The target is a glyoxalase-like domain-containing protein from Actinomycetes.

Target sequence: MGKLQCVVLDCPDVMELARFYQVLLGGEVNRPDPRWSTGRGWATLHTETGVLCFQRAKDYQAPQWPDPAYPQQFHLDIEVPDLAEARERVEAMGGTLLRKAGWLVMADPAGHPFCLLRS

Starting nanobody, numbered sequentially along the chain: QVQLVESGGGLVQAGGSLRLSCAASGRTDDIYGVGWFRQAPGKEREIVGAIWWPFGSTYYADSVRGRVTISRDYAQNTVYLQMNSLKPEDTAVYYCAASDAFSYSPTITEKDFDYWGQGTQVTVSS

The structures and outcomes here all come from computer prediction, and real binding may differ.

Round 1 makes the CDR3 edits F102A and Y104R, and the modelled interaction gets much weaker. Before the edits, F102 rests against the target's Q55 and forms backbone hydrogen bonds with its R56 and K58, while Y104 hydrogen-bonds to the target's D10 and lies against D10 and A57. Arginine might seem a good partner for D10, but with both aromatic rings gone, the nanobody has no reliable placement.

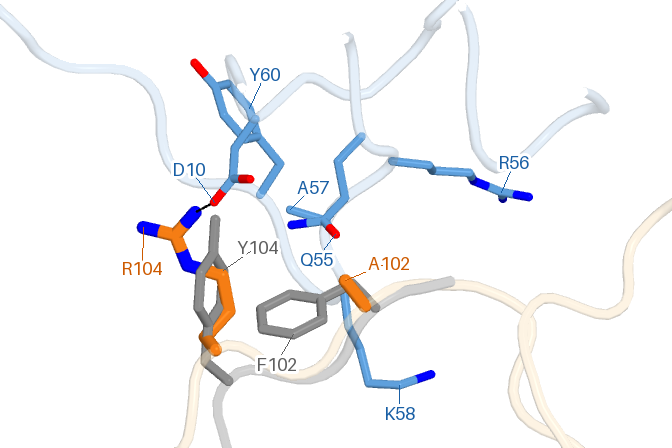
F102A and Y104R near the target's D10 and Q55 to K58, with old side chains in gray, new ones in orange and target residues in blue. In every panel, a dashed line is a polar contact in that particular model; the text goes by what most predictions agree on, which may be fewer bonds.

Round 2 combines D29S in CDR1 with F102W and S103I in CDR3, weakening the modelled interaction. Serine keeps the backbone hydrogen bond to the target's R40, tryptophan keeps the contacts of F102, and I103 only grazes the target's K58. The binder's D100, however, loses its salt bridge to K58. The added bulk may disturb the loop without gaining much contact.

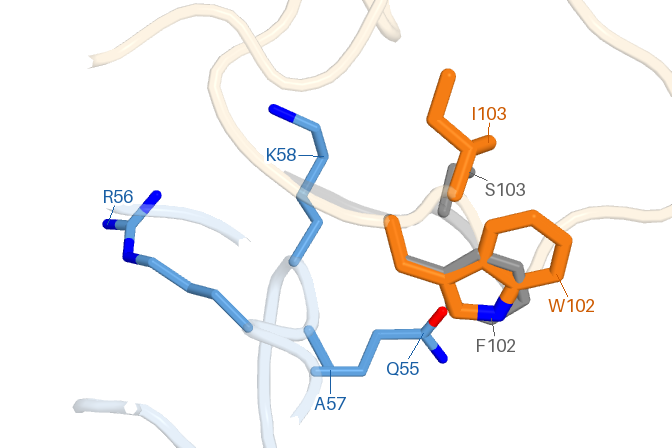
F102W and S103I beside the target's Q55, R56, A57 and K58.

With D100E and Y104S in round 3, both in CDR3, the modelled interaction is weaker. D100 has salt bridges to the target's R56 and K58, plus a backbone hydrogen bond to R56. The longer glutamate keeps only the R56 salt bridge. Serine at 104, probably too short to reach D10, makes no lasting contact.

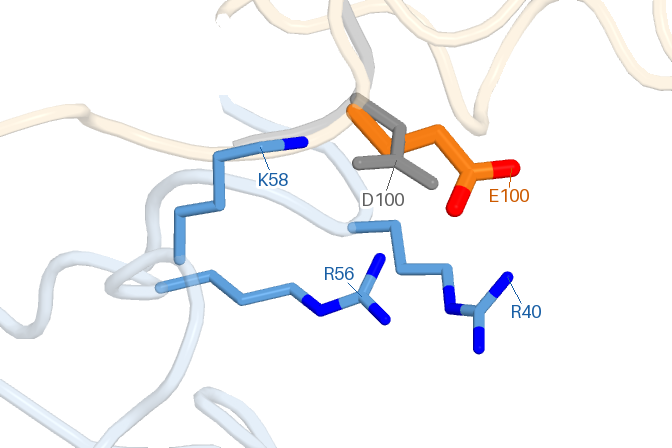
D100E with the target's R40, R56 and K58.

Round 4 tries F55W in CDR2 alongside S103D and Y104H, and the modelled interaction weakens. The binder's F55 sits against two target tryptophans, W36 and W42, but its larger replacement meets only W42. Histidine preserves the hydrogen bond to D10 without tyrosine's close fit against D10 and A57. D103 now touches the target's K58, while D100 loses its salt bridge to that lysine.

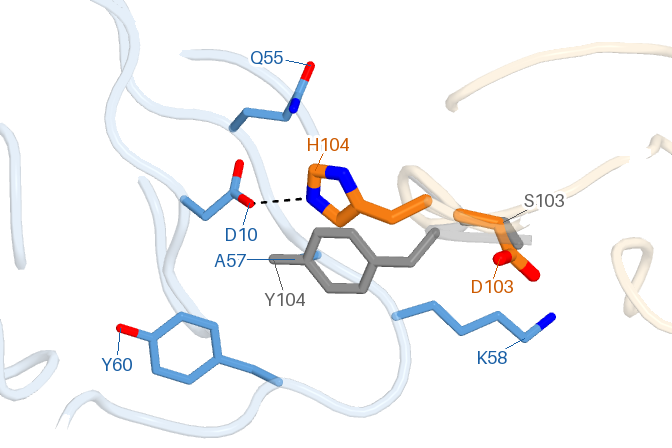
Y104H and S103D near the target's D10, A57 and K58.

In round 5, F102L and D114R make the modelled interaction far weaker. No dependable bound structure emerges. The binder's D114, in CDR3, normally forms a salt bridge with the target's K58, so arginine puts a positive charge opposite another. Repulsion is a plausible cause, although the ring at 102 disappears at the same time.

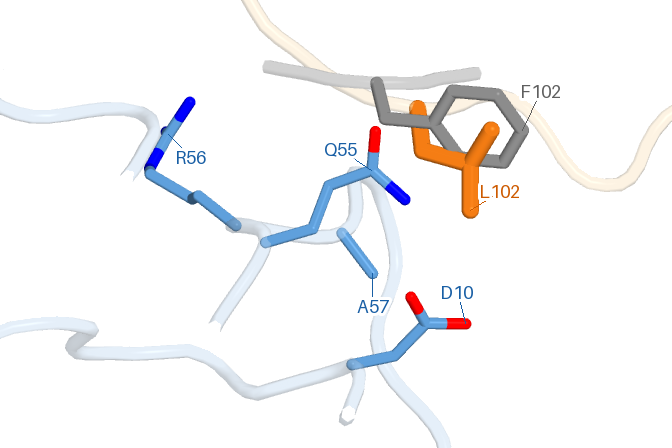
F102L with the target's D10, Q55, R56 and A57.

Round 6 brings D30S and Y32S in CDR1 and S99T in CDR3. The modelled interaction gets much weaker, and the binder's position becomes uncertain. The serines remove D30's salt bridge to the target's R40, along with Y32's contact with G41 and hydrogen bond to Q55. S99 only skims K58, so the CDR1 losses look like the likelier explanation.

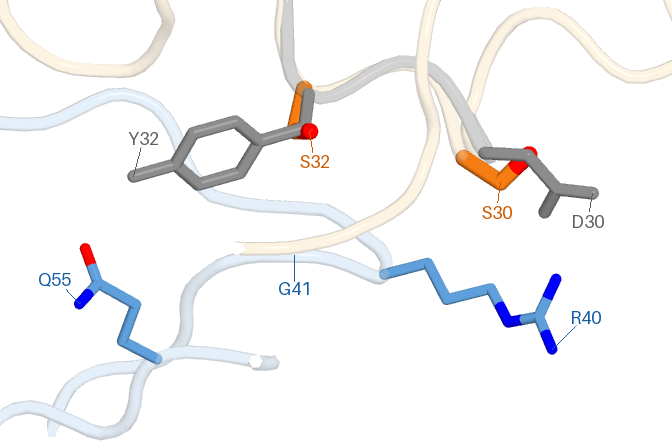
D30S and Y32S laid onto the earlier design's pose, near the target's R40, G41 and Q55.

Round 7 pairs F55R and S57D in CDR2 with D112E in CDR3, and the modelled interaction gets stronger. Where F55 presses against the target's W36 and W42, arginine lightly brushes both, as well as Q5 and R35. Position 57 has no lasting contact before or after, and 112 stays at the fringe of K58. These contacts do not explain the gain. All three edits carry forward in what is now the best design so far.

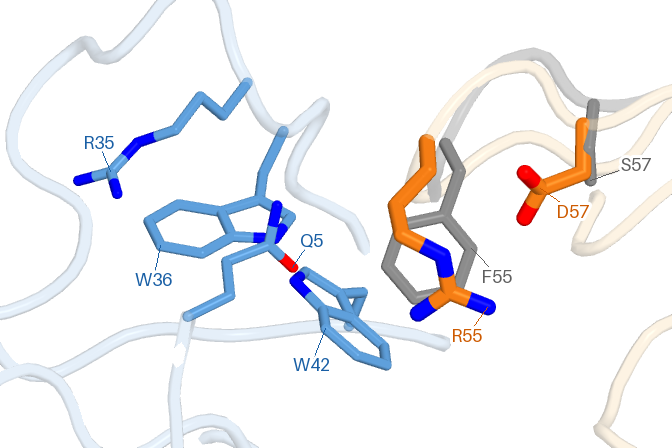
F55R and S57D with the target's Q5, R35, W36 and W42.

Y32F and F102P, in round 8, leave the modelled interaction much weaker than in that new design, with no settled placement. Phenylalanine lacks the hydroxyl that Y32 offers the target's Q55. Proline removes the ring at 102 and has no backbone NH to donate, which probably disrupts the backbone pairing with the target's R56 and K58.

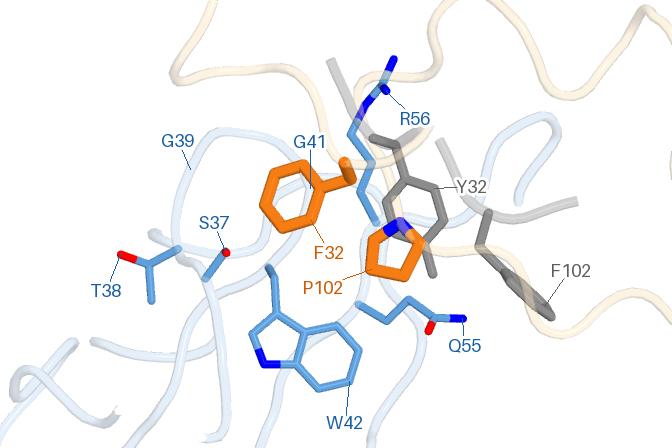
Y32F and F102P near the target's G41, Q55 and R56.

Round 9 introduces P54L in CDR2 and A101W in CDR3. Again the modelled interaction is far weaker, and the prediction cannot place the binder with confidence. P54 normally leans on the target's W42 and makes a backbone hydrogen bond with S37. A101 nestles against the target's R56, A57 and K58, where tryptophan may simply be too big.

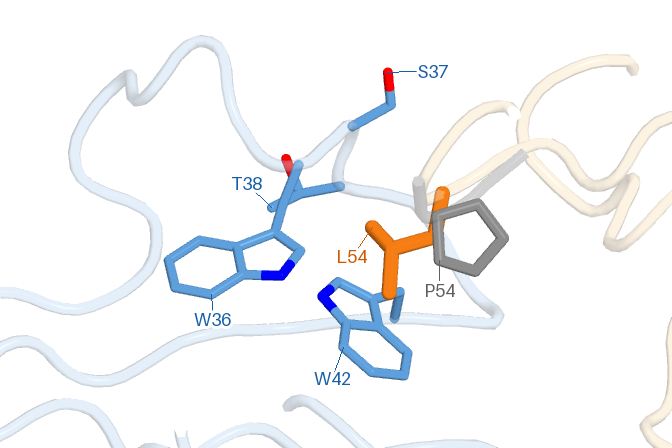
P54L laid onto the earlier design's pose, beside the target's W36, S37, T38 and W42.

Round 10 reverses an earlier edit with R55F and adds A101G, giving a weaker modelled interaction. Phenylalanine regains its fit against the target's W36 and W42, but glycine loses A57 and only grazes R56 and K58. New contacts appear elsewhere, including a salt bridge from D100 to the target's R40, without making up the difference. Alanine's methyl group may matter, though the reversal at 55 could also contribute.

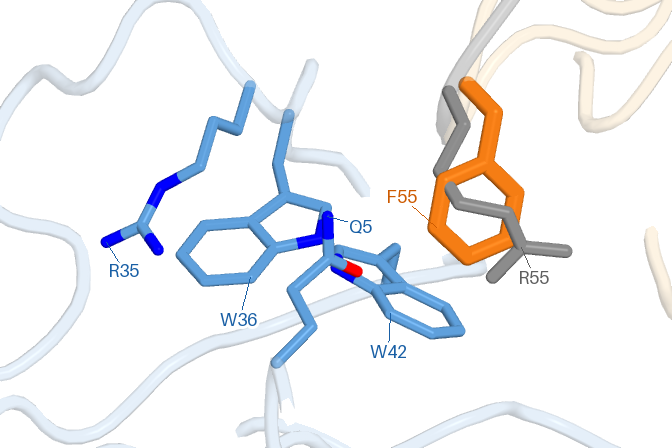
R55F with the target's Q5, R35, W36 and W42.

The modelled interaction also weakens in round 11, with D29L and D100E. Leucine loses the backbone hydrogen bond to the target's R40. Glutamate keeps the backbone hydrogen bond to R56 but forms neither of aspartate's salt bridges, so the same charge on a longer side chain is no guarantee of the same pairing. The binder's framework residue R72 gains a hydrogen bond to the target's S37.

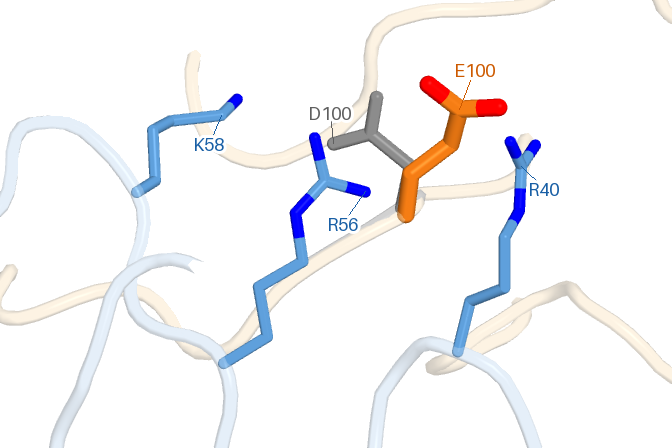
D100E near the target's R40, R56 and K58.

Round 12 tests Y32F, P54F and F102Y, and the modelled interaction comes out weaker. F32 still lies against the target's G41 and Q55 but loses the hydrogen bond. F54 spreads across the target's S37, T38, G39, G41 and W42, Y102 adds contact with A57, and the binder's R55 settles against W42. More contact is evidently not enough. Still, the complex survives both Y32F and a large residue at 54, pointing toward F102P and A101W as the main problems in rounds 8 and 9.

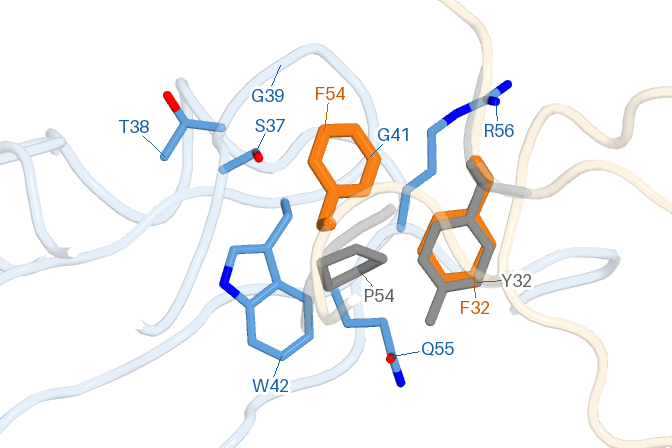
P54F and Y32F with the target's S37, T38, G39, G41, W42 and Q55.

In round 13, F102L and D114E weaken the modelled interaction. Leucine keeps the backbone bonds and touches the target's Q55 and A57. Glutamate keeps the salt bridge to K58, which also gains a hydrogen bond from the binder's S99. The contacts offer no clear reason for the decline. Since leucine is compatible with a defined complex here, the charge reversal at 114 looks more responsible for round 5.

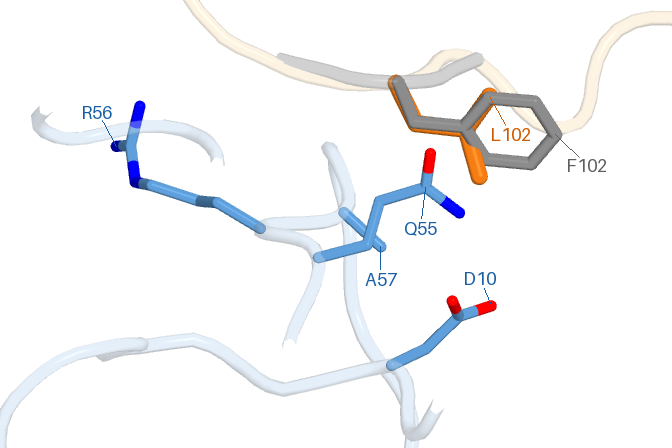
F102L beside the target's D10, Q55, R56 and A57.

Round 14 changes CDR3 with D100Y, A101K and Y104H. The modelled interaction becomes much weaker, leaving no trustworthy arrangement of the two proteins. The edits remove the acid that pairs with the target's R56 and K58, put a long positive side chain next to those same residues, and shrink the ring facing D10. Crowding and repulsion could both be involved.

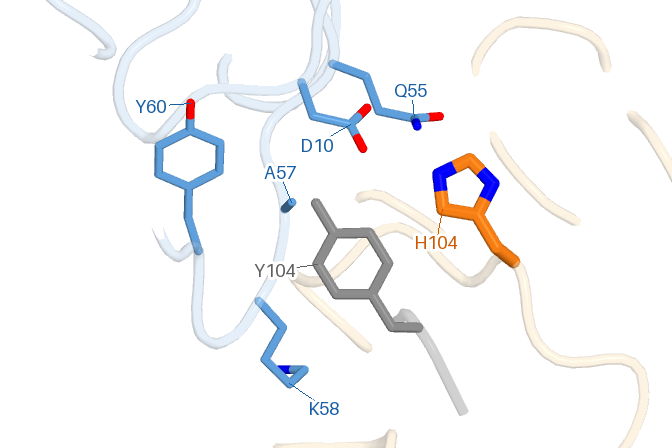
Y104H laid onto the earlier design's pose, near the target's D10, Q55, A57 and K58.

D29N, F102I and E112R make up round 15, where the modelled interaction gets weaker. The backbone bonds at 29 and 102 survive, and isoleucine touches the target's Q55 and A57. The binder's Y104 trades its contact with A57 for a hydrogen bond to Q55. R112 remains at the edge of K58. Losing two negative charges and adding a positive one may suit this basic patch poorly.

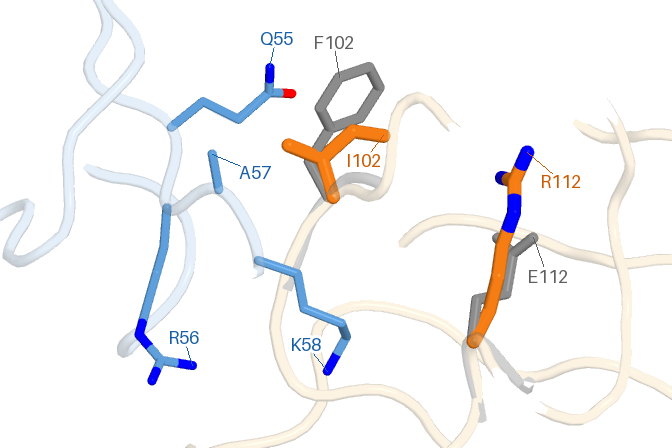
F102I and E112R with the target's Q55, R56, A57 and K58.

Round 16 applies D29F and D100A, and a weaker modelled interaction follows. F29 lies against the target's G39 and R40 but gives up the backbone hydrogen bond. A100 retains its backbone bond to R56 and cannot form salt bridges, while neighboring A101 loses touch with the target's A57. The new ring apparently does not compensate for these losses.

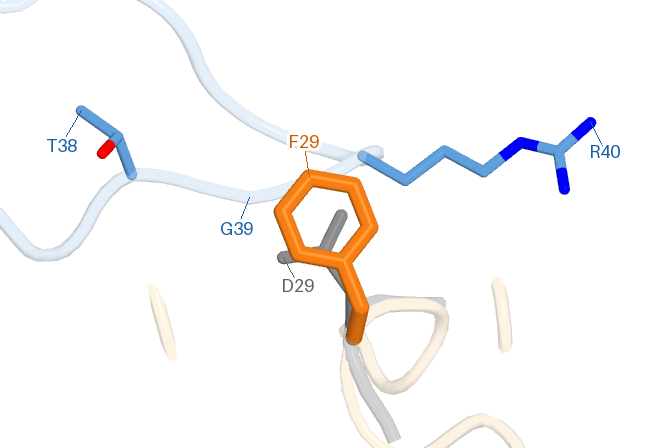
D29F beside the target's T38, G39 and R40.

With Y32N and A101P in round 17, the modelled interaction is far weaker and the binder finds no reliable position. Asparagine is polar but probably too short to replace tyrosine against the target's G41 and Q55. Proline at 101 may distort the backbone just where CDR3 pairs with the target's R56 and K58.

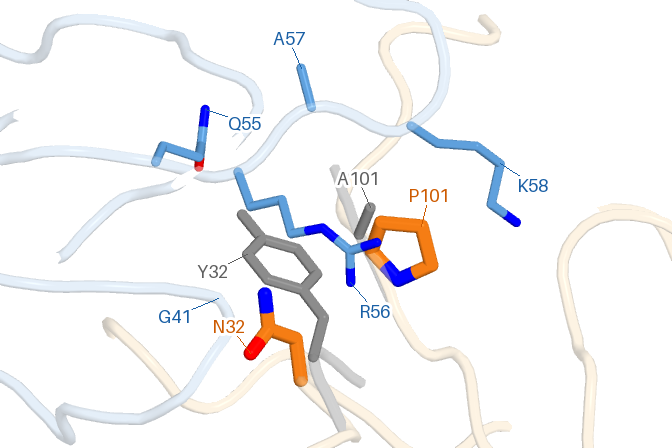
A101P and Y32N near the target's G41 and Q55 to K58.

Round 18 combines W53F in CDR2 with D100S, and the modelled interaction gets stronger. Position 53 only grazes the target's S37 with either ring. Serine gives up both salt bridges at 100 but keeps the backbone hydrogen bond to R56. Meanwhile, the binder's D30 gains a salt bridge and a backbone hydrogen bond to R56, and D29 settles against R40. Removing one acid may let another take over R56, though alanine at 100 did not do this alongside D29F, and W53F may contribute. Both edits are kept.

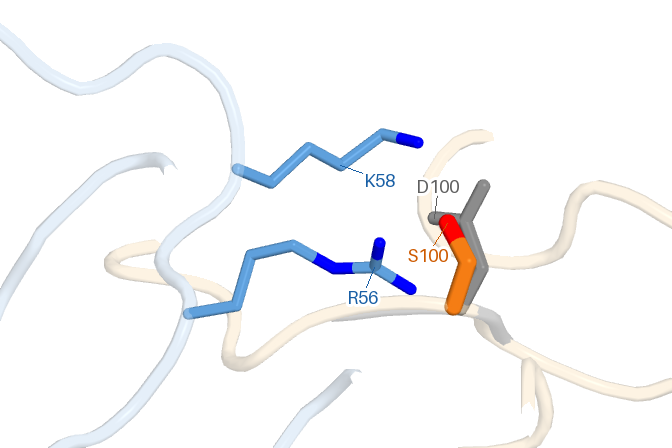
D100S with the target's R56 and K58.

This is the best design overall, carrying W53F, F55R, S57D, D100S and D112E. Its modelled interaction is much stronger than the starting design's, and confidence in the predicted interface is moderate.

Final sequence: QVQLVESGGGLVQAGGSLRLSCAASGRTDDIYGVGWFRQAPGKEREIVGAIWFPRGDTYYADSVRGRVTISRDYAQNTVYLQMNSLKPEDTAVYYCAASSAFSYSPTITEKEFDYWGQGTQVTVSS

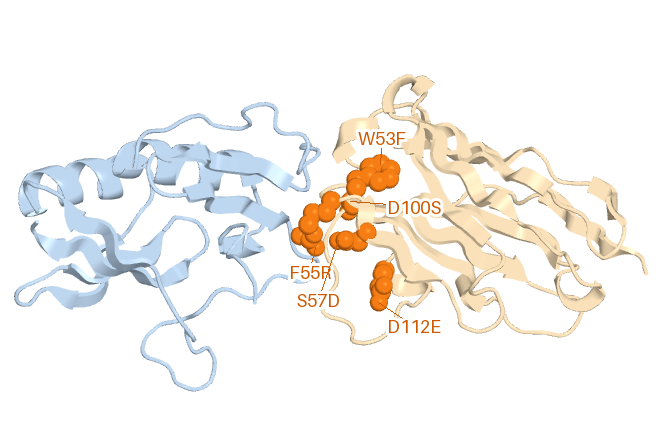
The whole final complex, with the target in pale blue, the binder in pale orange and side chains that differ from the start as orange spheres.

Against this target, the predictions favor a CDR3 whose backbone pairs with R56 and K58 through binder positions 100 and 102. They favor a small alanine at 101, phenylalanine at 102 against the target's Q55, and tyrosine at 104 to reach its D10 and A57. Tyrosine at binder position 32 supplies both a ring against the target's G41 and a hydrogen bond to Q55. In CDR2, proline at 54 meets the target's S37 and W42, while an aromatic at 55 appears dispensable.

The predictions also favor well-placed acids: the binder's D29 facing the target's R40, D30 facing R56, and D114 facing K58. With those present, serine serves at 100. The binder's R27 remains close to the target's R40, a possible repulsion that no round tests.

The edits to avoid are proline at 101 or 102, bulk at 101, a short side chain at 32 or 104, and positive charge at 101 or 114. Every edit came with others, so these preferences are inferences from combinations.